The target is catechol-2,3-dioxygenase from Paenibacillus aquistagni: MLKIQHVHLLTDHLAKLEEFYGTQFGLPIVERQSQSFTVKAGRSYLTFSSTHISGDNPYYHFAFDIPSNKIKDAKSWLQSKAISLNVLPNHSVEFVSSSWNSTSIYFYDPAGNIVELIARHDLRNERDTSFNANHLLSISELGIVVPDVVGVTERLTRELSIQVYKGSVTENFAALGSVEGLLIFSEYDRVWLGSNKPARYFKTEVQLEGVRTGSYTISDLPYFLVCR

The starting binder is a nanobody of 121 residues: QVQLVESGGGLVQAGGSLRLSCAASGYTVSKGFMGWFRQAPGKEREGVAAMLSGPGETLYADSVKGRFTISRDKGKNTVYLQMDSLKPEDTATYYCAAPRIGAEGFTYAHWGQGTQVTVSS

Predicted starting complex, target first:
């Protein structure tokens, strides 16, 4: 089953992101360098590095797994930290997917990343303790922007031996992987769910496990996918 | 300069059907989300249906679920609301709406002028 082991993204708000994920959220900082930091979210690692281009303002979509029973507690936890939840078109803050059997909430971090907390009701990971940083169990989803979603889907399912998740493929969206971790492919300019922000190309490196070993690129796009 | 123009409203008997259209310019309906809203006299505007940007990602108010269907036509840059099994309580002015792309937050910024739907018993 596909799992997301490590995600490496760019930011022009490095110090604010370190404070947000390390101090405010309380995720362990496992590595710090002059132009980067890495936090641990359960079994996954998240690294941000400074962009060398001032004003570039990179932003991404990614999700953390939370225990399947913890959406309400996660909402309260974010509110206690003065983090506003993004409101969906139906005036709810929760997105409930019957096809994925999941419930999600969305917010922005200080760099404008679209961050999602997702409870996947197909997982047996309930917790009875108060919600805290240890309930960010892994990186569950990573958004990757491509010009040809169908073509990338056909190529990567063959080359990486990964599956389309629950039939989730259209000409502008695809989900590849498993309930344990998904690569979310979006066409350029498509608005990310949970936001008003369009999908854009920004440098992305990801380390995967549970698929064919190798290094993979997508055309001339600034993406590096590594499976170990 | 987003412009949204609704059409297809009218008078229909209970149990009948109507199809509303929302033609958009300055906004690409296949890449963003769109919502249908309605407002009856003396009531607050309420969300009816929304088409989100992912596959099969549609939202409906409980009062219309199973009776109304939202869809879109990429080639015509138009969103539709198919309304079946209409009831007198569906009588309202119907609006389509779109968010401002690239803005922080989830506010609908662009609204059509509305089209009247009247359902008689």
């Amino acid at each position: 089953m596909l799992k997301i082991q490590h995600v490496h993204l760019l930011t022009d708000h490095l110090a604010k992101l370190e404070e947000f994920y390390g101090t405010q959220f309380g995720l362990p900082i496992v590595e710090r360098q002059s132009q980067s930091f890495t936090v641990k979210a359960g079994r996954s690692y998240l690294t941000f590095s400074s962009t060398h281009i001032s004003g570039d303002n990179p932003y991404y979509h990614f999700a953390f797994d939370i225990p399947s029973n913890k959406i309400k507690d996660a909402k309260s936890w974010l509110q206690s930290k003065a983090i506003s939840l993004n409101v969906l078109p139906n005036h709810s803050v929760e997105f409930v997917s019957s096809s994925w059997n999941s419930t999600s909430i969305y917010f922005y971090d200080p760099a404008g990343n679209i961050v999602e907390l997702i409870a996947r009701h197909d997982l047996r990971n309930e917790r009875d303790t108060s919600f805290n940083a240890n309930h960010l169990l892994s990186i569950s989803e990573l958004g990757i922007v491509v010009p040809d979603v169908v073509g990338v889907t056909e190529r990567l399912t063959r080359e990486l031996s990964i599956q389309v998740y629950k039939g989730s493929v259209t000409e502008n969206f695809a989900a590849l992987g498993s309930v344990e971790g998904l690569l979310i492919f979006s066409e350029y300019d498509r608005v990310w769910l949970g936001s008003n922000k369009p999908a854009r190309y920004f440098k992305t490196e990801v380390q995967l496990e549970g698929v064919r070993t190798g290094s993979y690129t997508i055309s001339d796009l600034p993406y590096f996918l590594v499976c170990r | 300069q987003v412009q949204l123009v609704e059409s297809g409203g009218g008078l229909v008997q209970a149990g009948g059907s109507l199809r509303l259209s929302c033609a958009a310019s300055g906004y690409t309906v296949s890449k963003g989300f769109m919502g249908w809203f309605r407002q009856a006299p003396g009531k607050e505007r309420e969300g009816v249906a929304a088409m989100l940007s992912g596959p099969g990602e549609t939202l409906y108010a409980d009062s219309v679920k199973g009776r109304f269907t939202i869809s879109r036509d990429k080639g015509k840059n138009t969103v539709y609301l198919q309304m079946d099994s209409l009831k007198p309580e569906d009588t309202a002015t119907y609006y389509c709406a779109a968010p401002r792309i690239g803005a922080e937050g989830f506010t609908y910024a662009h609204w059509g002028q509305g089209t009247q739907v009247t359902v008689s018993s």

The site on the target consists mostly of loops, namely V87 to P89, E171 and N172, Y188 to L193, and S195 to P198. Strands supply F95, V96, Y108 and E187. Residues are numbered sequentially along each chain, not by an antibody scheme. All structures and binding effects here are computed, and none is a laboratory measurement. Each round changes the running best, initially the starting nanobody, and is compared with it.

What does R100D do in the binder's CDR3? The starting design has no reliable placement on the target, so the partners of R100 are unknown. Predicted binding stays about the same, and the substitution is dropped. D100 only grazes target N196, which suggests that reversing this charge adds little.

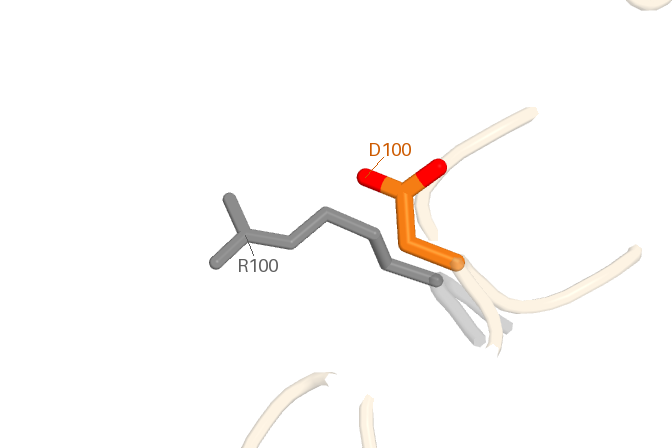
Close-up of R100D, with the old side chain gray and the new one orange; target residues, blue when present, are too distant to be drawn. The close-ups each come from a single predicted structure, whose polar contacts are dashed; the text follows the consensus of the predictions, so the two can differ.

How does an aspartate fare further along CDR3, as Y108D? Binder Y108 likewise has no contacts that can be assigned. Predicted binding is weaker, so the tyrosine stays. A large aromatic ring has given way to a short acid, but with the variant's position also uncertain, no contact explains the loss.

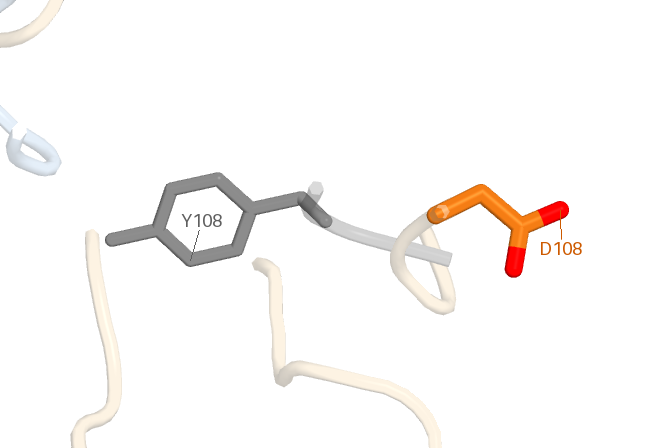
Binder Y108D, with the old binder laid onto the new pose and no target residue near enough to draw.

What comes of combining G32F+S53T+P55Q? The binder's G32 lies in CDR1, and S53 and P55 in CDR2, all without known partners. The combination weakens predicted binding and is discarded. The variant has no dependable pose either. Added bulk or altered loop flexibility could be responsible, but no single substitution can be blamed.

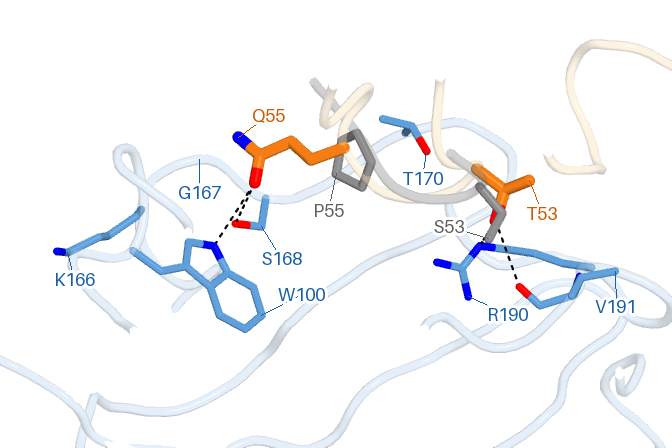
S53T+P55Q beside target W100, K166, G167, S168, T170, R190 and V191.

Does it matter if CDR2 becomes more polar through L52T? What binder L52 touches cannot be established in the running best. There is no real change in predicted binding, and leucine is retained. The smaller, hydroxyl-bearing threonine leaves the nanobody's placement unresolved.

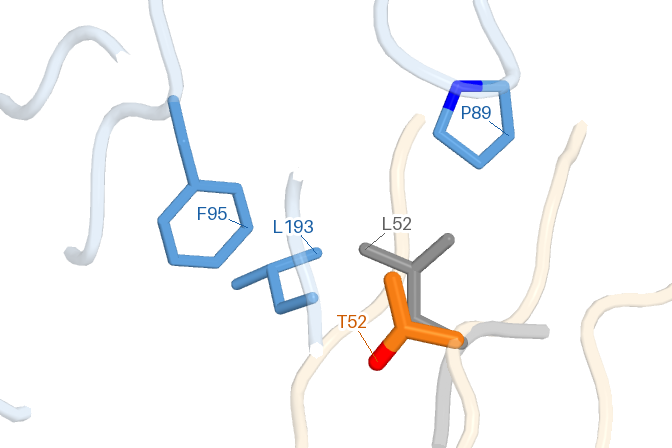
L52T with target P89, F95 and L193.

What about threonine in CDR3, as Y108T? This again replaces the binder tyrosine whose partners are unknown. Predicted binding is essentially unchanged, and the substitution is not kept. No trustworthy contacts emerge, though the result suggests that losing the ring is not the whole reason for the cost of aspartate.

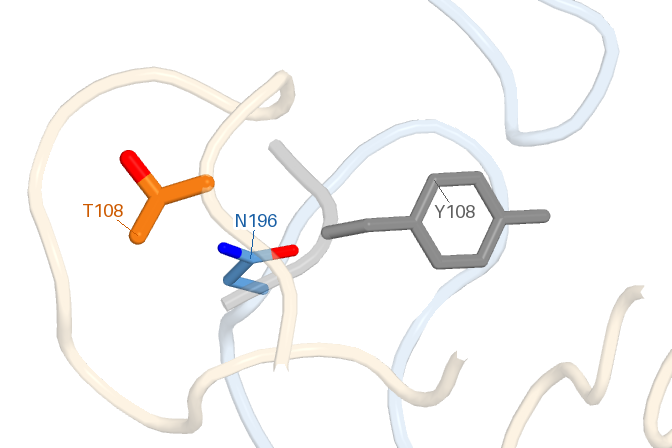
Binder Y108T and target N196, with the old binder superimposed on the new pose.

How does the nanobody respond to I101L+G105L+F106Y? All three original residues are in CDR3, with no established contacts. Predicted binding holds level, so the starting design remains the running best. Together, a differently branched side chain, a bulky replacement for glycine and an extra hydroxyl still yield no convincing pose.

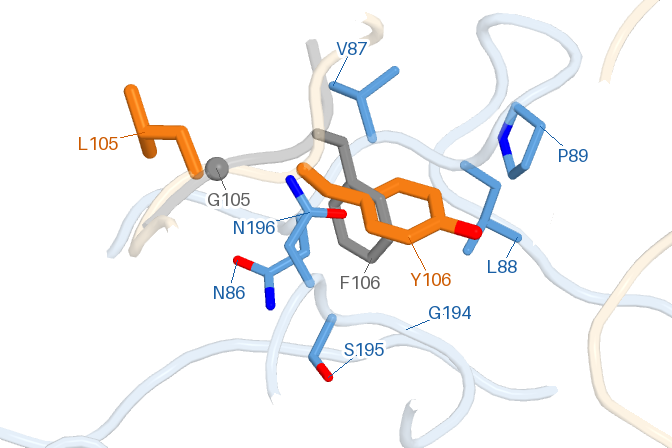
G105L+F106Y near target N86, V87, L88, P89, G194, S195 and N196.

What happens when Y108H puts a different ring in CDR3? The surroundings of binder Y108 remain undefined. This round gives weaker predicted binding and is set aside. Since histidine and aspartate both cost something while threonine does not, neither size nor aromaticity alone accounts for the pattern, and there is no reliable pose to consult.

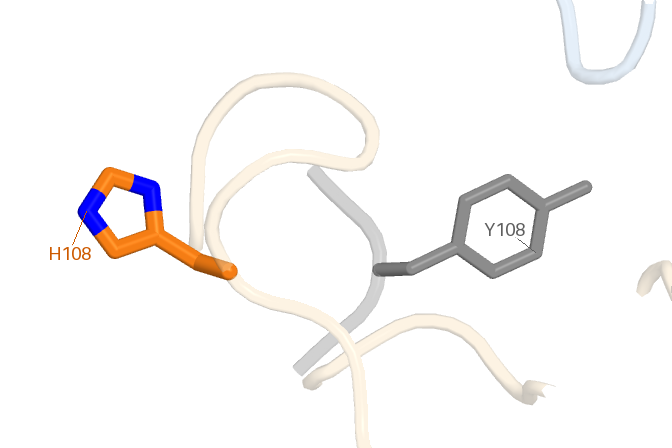
Binder Y108H, with the old binder overlaid on the new pose and no target residue within drawing range.

What is the effect of shortening a CDR2 side chain with L52V? Binder L52 still has no identifiable partner. Predicted binding scarcely moves, and leucine stays. Valine, like threonine, leaves the placement uncertain, so these rounds say little about what the position needs in a formed interface.

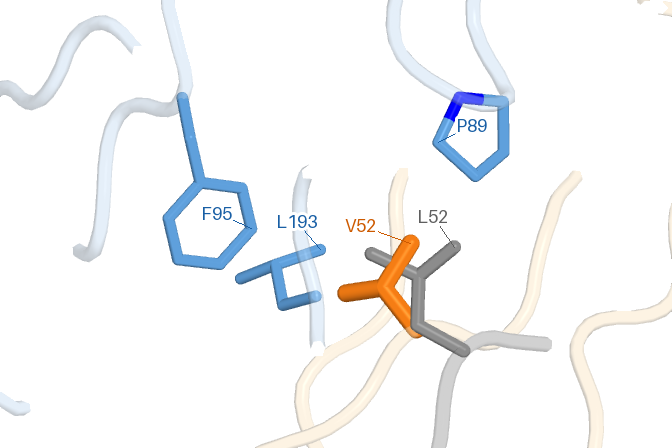
L52V alongside target P89, F95 and L193.

How does P55D affect the design? It replaces a rigid CDR2 proline whose contacts are unknown. Predicted binding is much as before, and the substitution is not carried forward. D55 rests against target T170, a contact that apparently brings no net benefit.

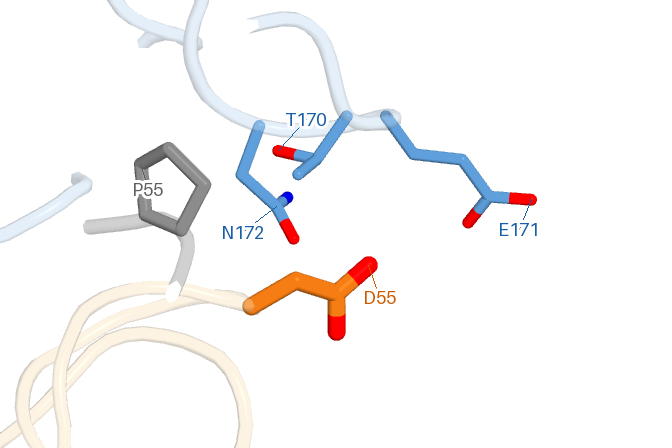
P55D with target T170, E171 and N172, the old binder laid onto the new pose.

What follows from F33H in CDR1? Binder F33 has no defined contacts in the starting design. Predicted binding is stronger, and this variant becomes the running best. The nanobody now has a credible pose, in which H33 lies against target P89, V191 and L193 and hydrogen-bonds to the backbone of target S195. Histidine probably suits this spot because it offers a flat ring to the nonpolar side chains along with a hydrogen-bonding nitrogen that phenylalanine lacks.

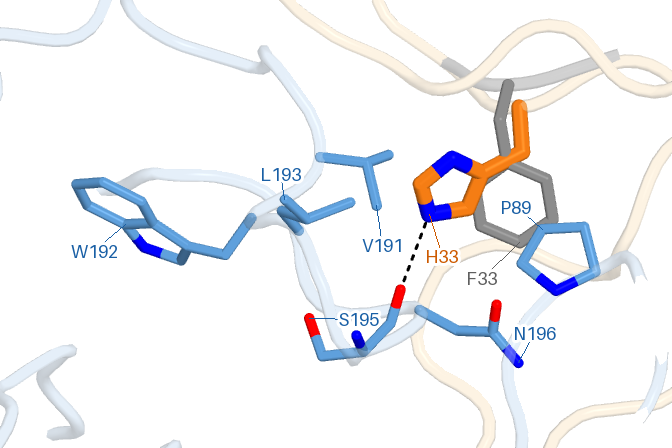
F33H among target P89, V191, W192, L193, S195 and N196.

With H33 in place, what does A103S do? In CDR3, A103 makes only glancing contact with the target's Y108 and N196. Predicted binding is about equal, so alanine is kept. S103 does form a hydrogen bond to target N196, but the gain may be offset by the cost of drawing polar groups away from water.

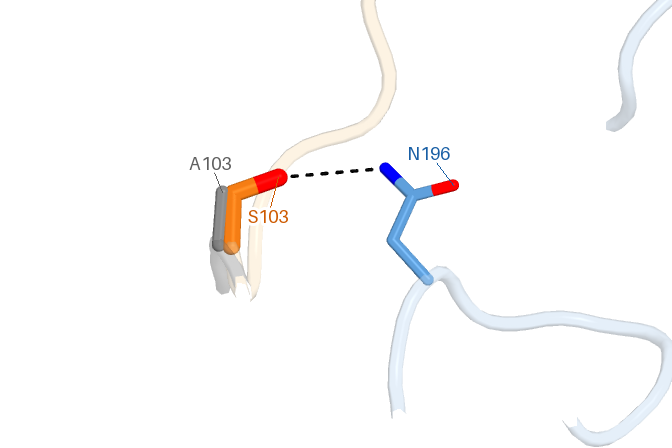
A103S next to target N196.

What if that serine comes as part of P99G+A103S+Y108M, all in CDR3? Binder P99 brushes target N196, and A103 brushes target Y108 and N196. The binder's own Y108 now sits against target P89 and hydrogen-bonds to its backbone. Predicted binding comes out weaker, and the F33H design stands.

G99 still skims target N196, and S103 again bonds to it. M108 keeps contact with target P89 but loses the hydrogen bond. Elsewhere, binder H33 parts from target P89, and binder F106 from target N196. Because A103S alone is neutral, the likelier causes are a looser loop from glycine, the missing tyrosine bond, or both.

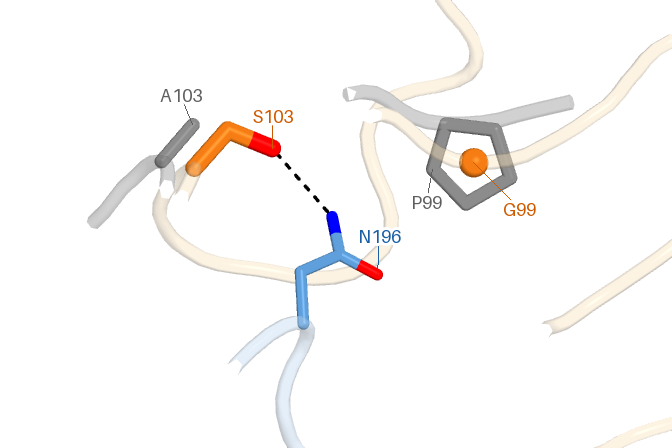
P99G+A103S with target N196.

How does P55G+R100K+G105P play out? In CDR2, P55 leans on target F173. In CDR3, R100 just reaches target N196, while G105 bonds to that asparagine through its own backbone. Predicted binding is far stronger, and all three substitutions enter the running best.

Neither G55 nor P105 keeps a lasting target contact, but the backbones of binder K100 and A103 now hydrogen-bond to target N196. Binder S53 gains a hydrogen bond to the backbone of target L193, and framework R72 forms a salt bridge with target E171. Meanwhile, binder H33, S53 and F106 lose their packing against target L193, V191 and L88, respectively. Freeing CDR2 and stiffening CDR3 may let the nanobody settle into better polar contacts, although the share of each substitution cannot be separated.

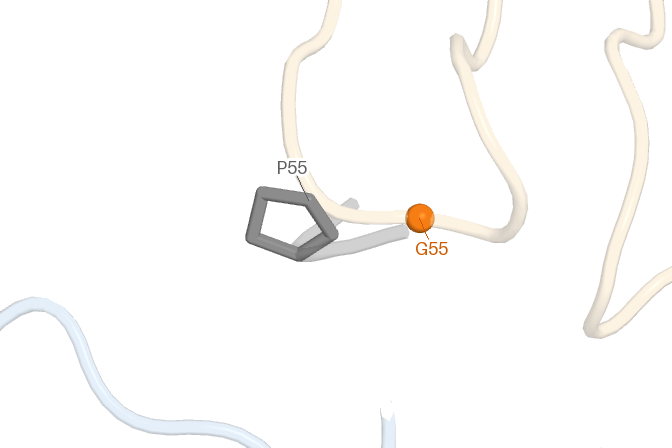
P55G, with the old binder superimposed on the new pose and no target residue close enough to show.

What results from exchanging charge for hydrocarbon with E57L? The binder's E57, in CDR2, lies against target F95. The substitution strengthens predicted binding and is carried forward. L57 meets target L193 instead, and leucine plausibly suits this nonpolar patch better than a carboxylate that prefers water.

Other contacts shift too. Binder K31 gains contact with target E187, and K74 with target E171, while binder L59 trades target N90 for P89. Binder H33 loses its contact with target P89, and L52 with target F95.

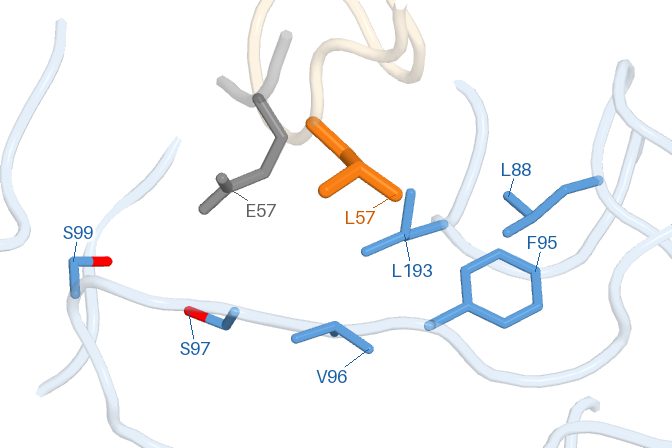
E57L amid target L88, F95, V96, S97, S99 and L193.

What does L52M+S53K+P99A do to this interface? In CDR2, L52 nestles against target P89 and L193. Its neighbor S53 also touches target L193, hydrogen-bonds to the target backbone at V191 and L193, and bonds to target R190 through its own backbone. In CDR3, P99 rests on target N196.

Predicted binding is far weaker, and the running best is unchanged. The variant can no longer be placed reliably. A long, charged lysine seems unlikely to reproduce serine's close hydrogen bonds, but the other two substitutions may contribute as well.

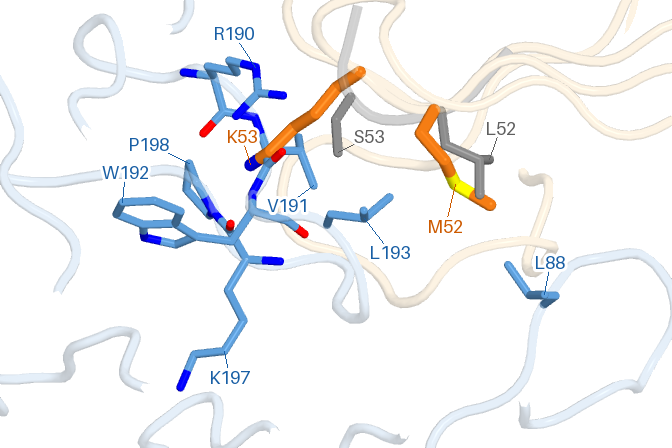
L52M+S53K, with the variant laid onto the earlier design's pose beside target L88, R190, V191, W192, L193, K197 and P198.

The best design overall carries F33H+P55G+E57L+R100K+G105P, with a confidently modelled interface and far stronger predicted binding than the start. Its sequence is: QVQLVESGGGLVQAGGSLRLSCAASGYTVSKGHMGWFRQAPGKEREGVAAMLSGGGLTLYADSVKGRFTISRDKGKNTVYLQMDSLKPEDTATYYCAAPKIGAEPFTYAHWGQGTQVTVSS

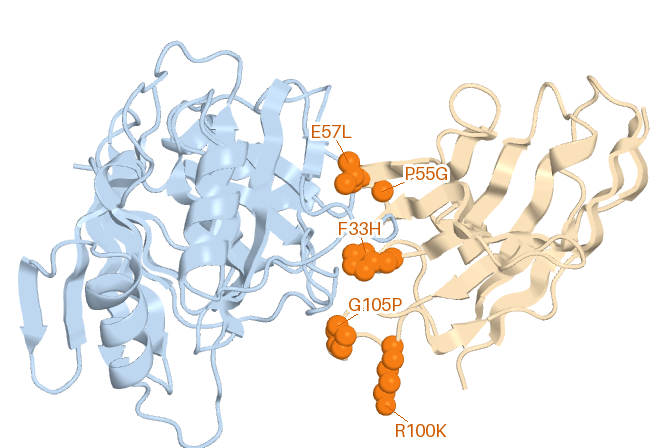
The whole final complex, with the target pale blue, the binder pale orange and the side chains that differ from the start as orange spheres.

For this target, the predictions favor hydrogen bonds to its loop backbone, surrounded by nonpolar packing. At binder position 33 they favor a ring that can hydrogen-bond, as histidine does to target S195 while touching V191. Binder K31 lies along target E187, D189 and R190 and bonds to the target backbone at Y188 and V191. A small polar side chain appears to suit binder position 53. Leucines at binder positions 52, 57 and 59 cover the target's L88, P89 and L193 between them, while the basic framework residues R72 and K74 meet target E171.

In CDR3, shape seems to matter most: the backbones of K100, G102 and A103 all bond to target N196, and I101 supplies a nonpolar side chain for target V191 and P198. Binder G55, K100 and P105 are favored as a set.

The predictions argue against aspartate or histidine at binder position 108, at least in the starting design, and against the combinations G32F+S53T+P55Q, P99G+A103S+Y108M and especially L52M+S53K+P99A. An extra contact alone, as with P55D or A103S, does not ensure stronger predicted binding.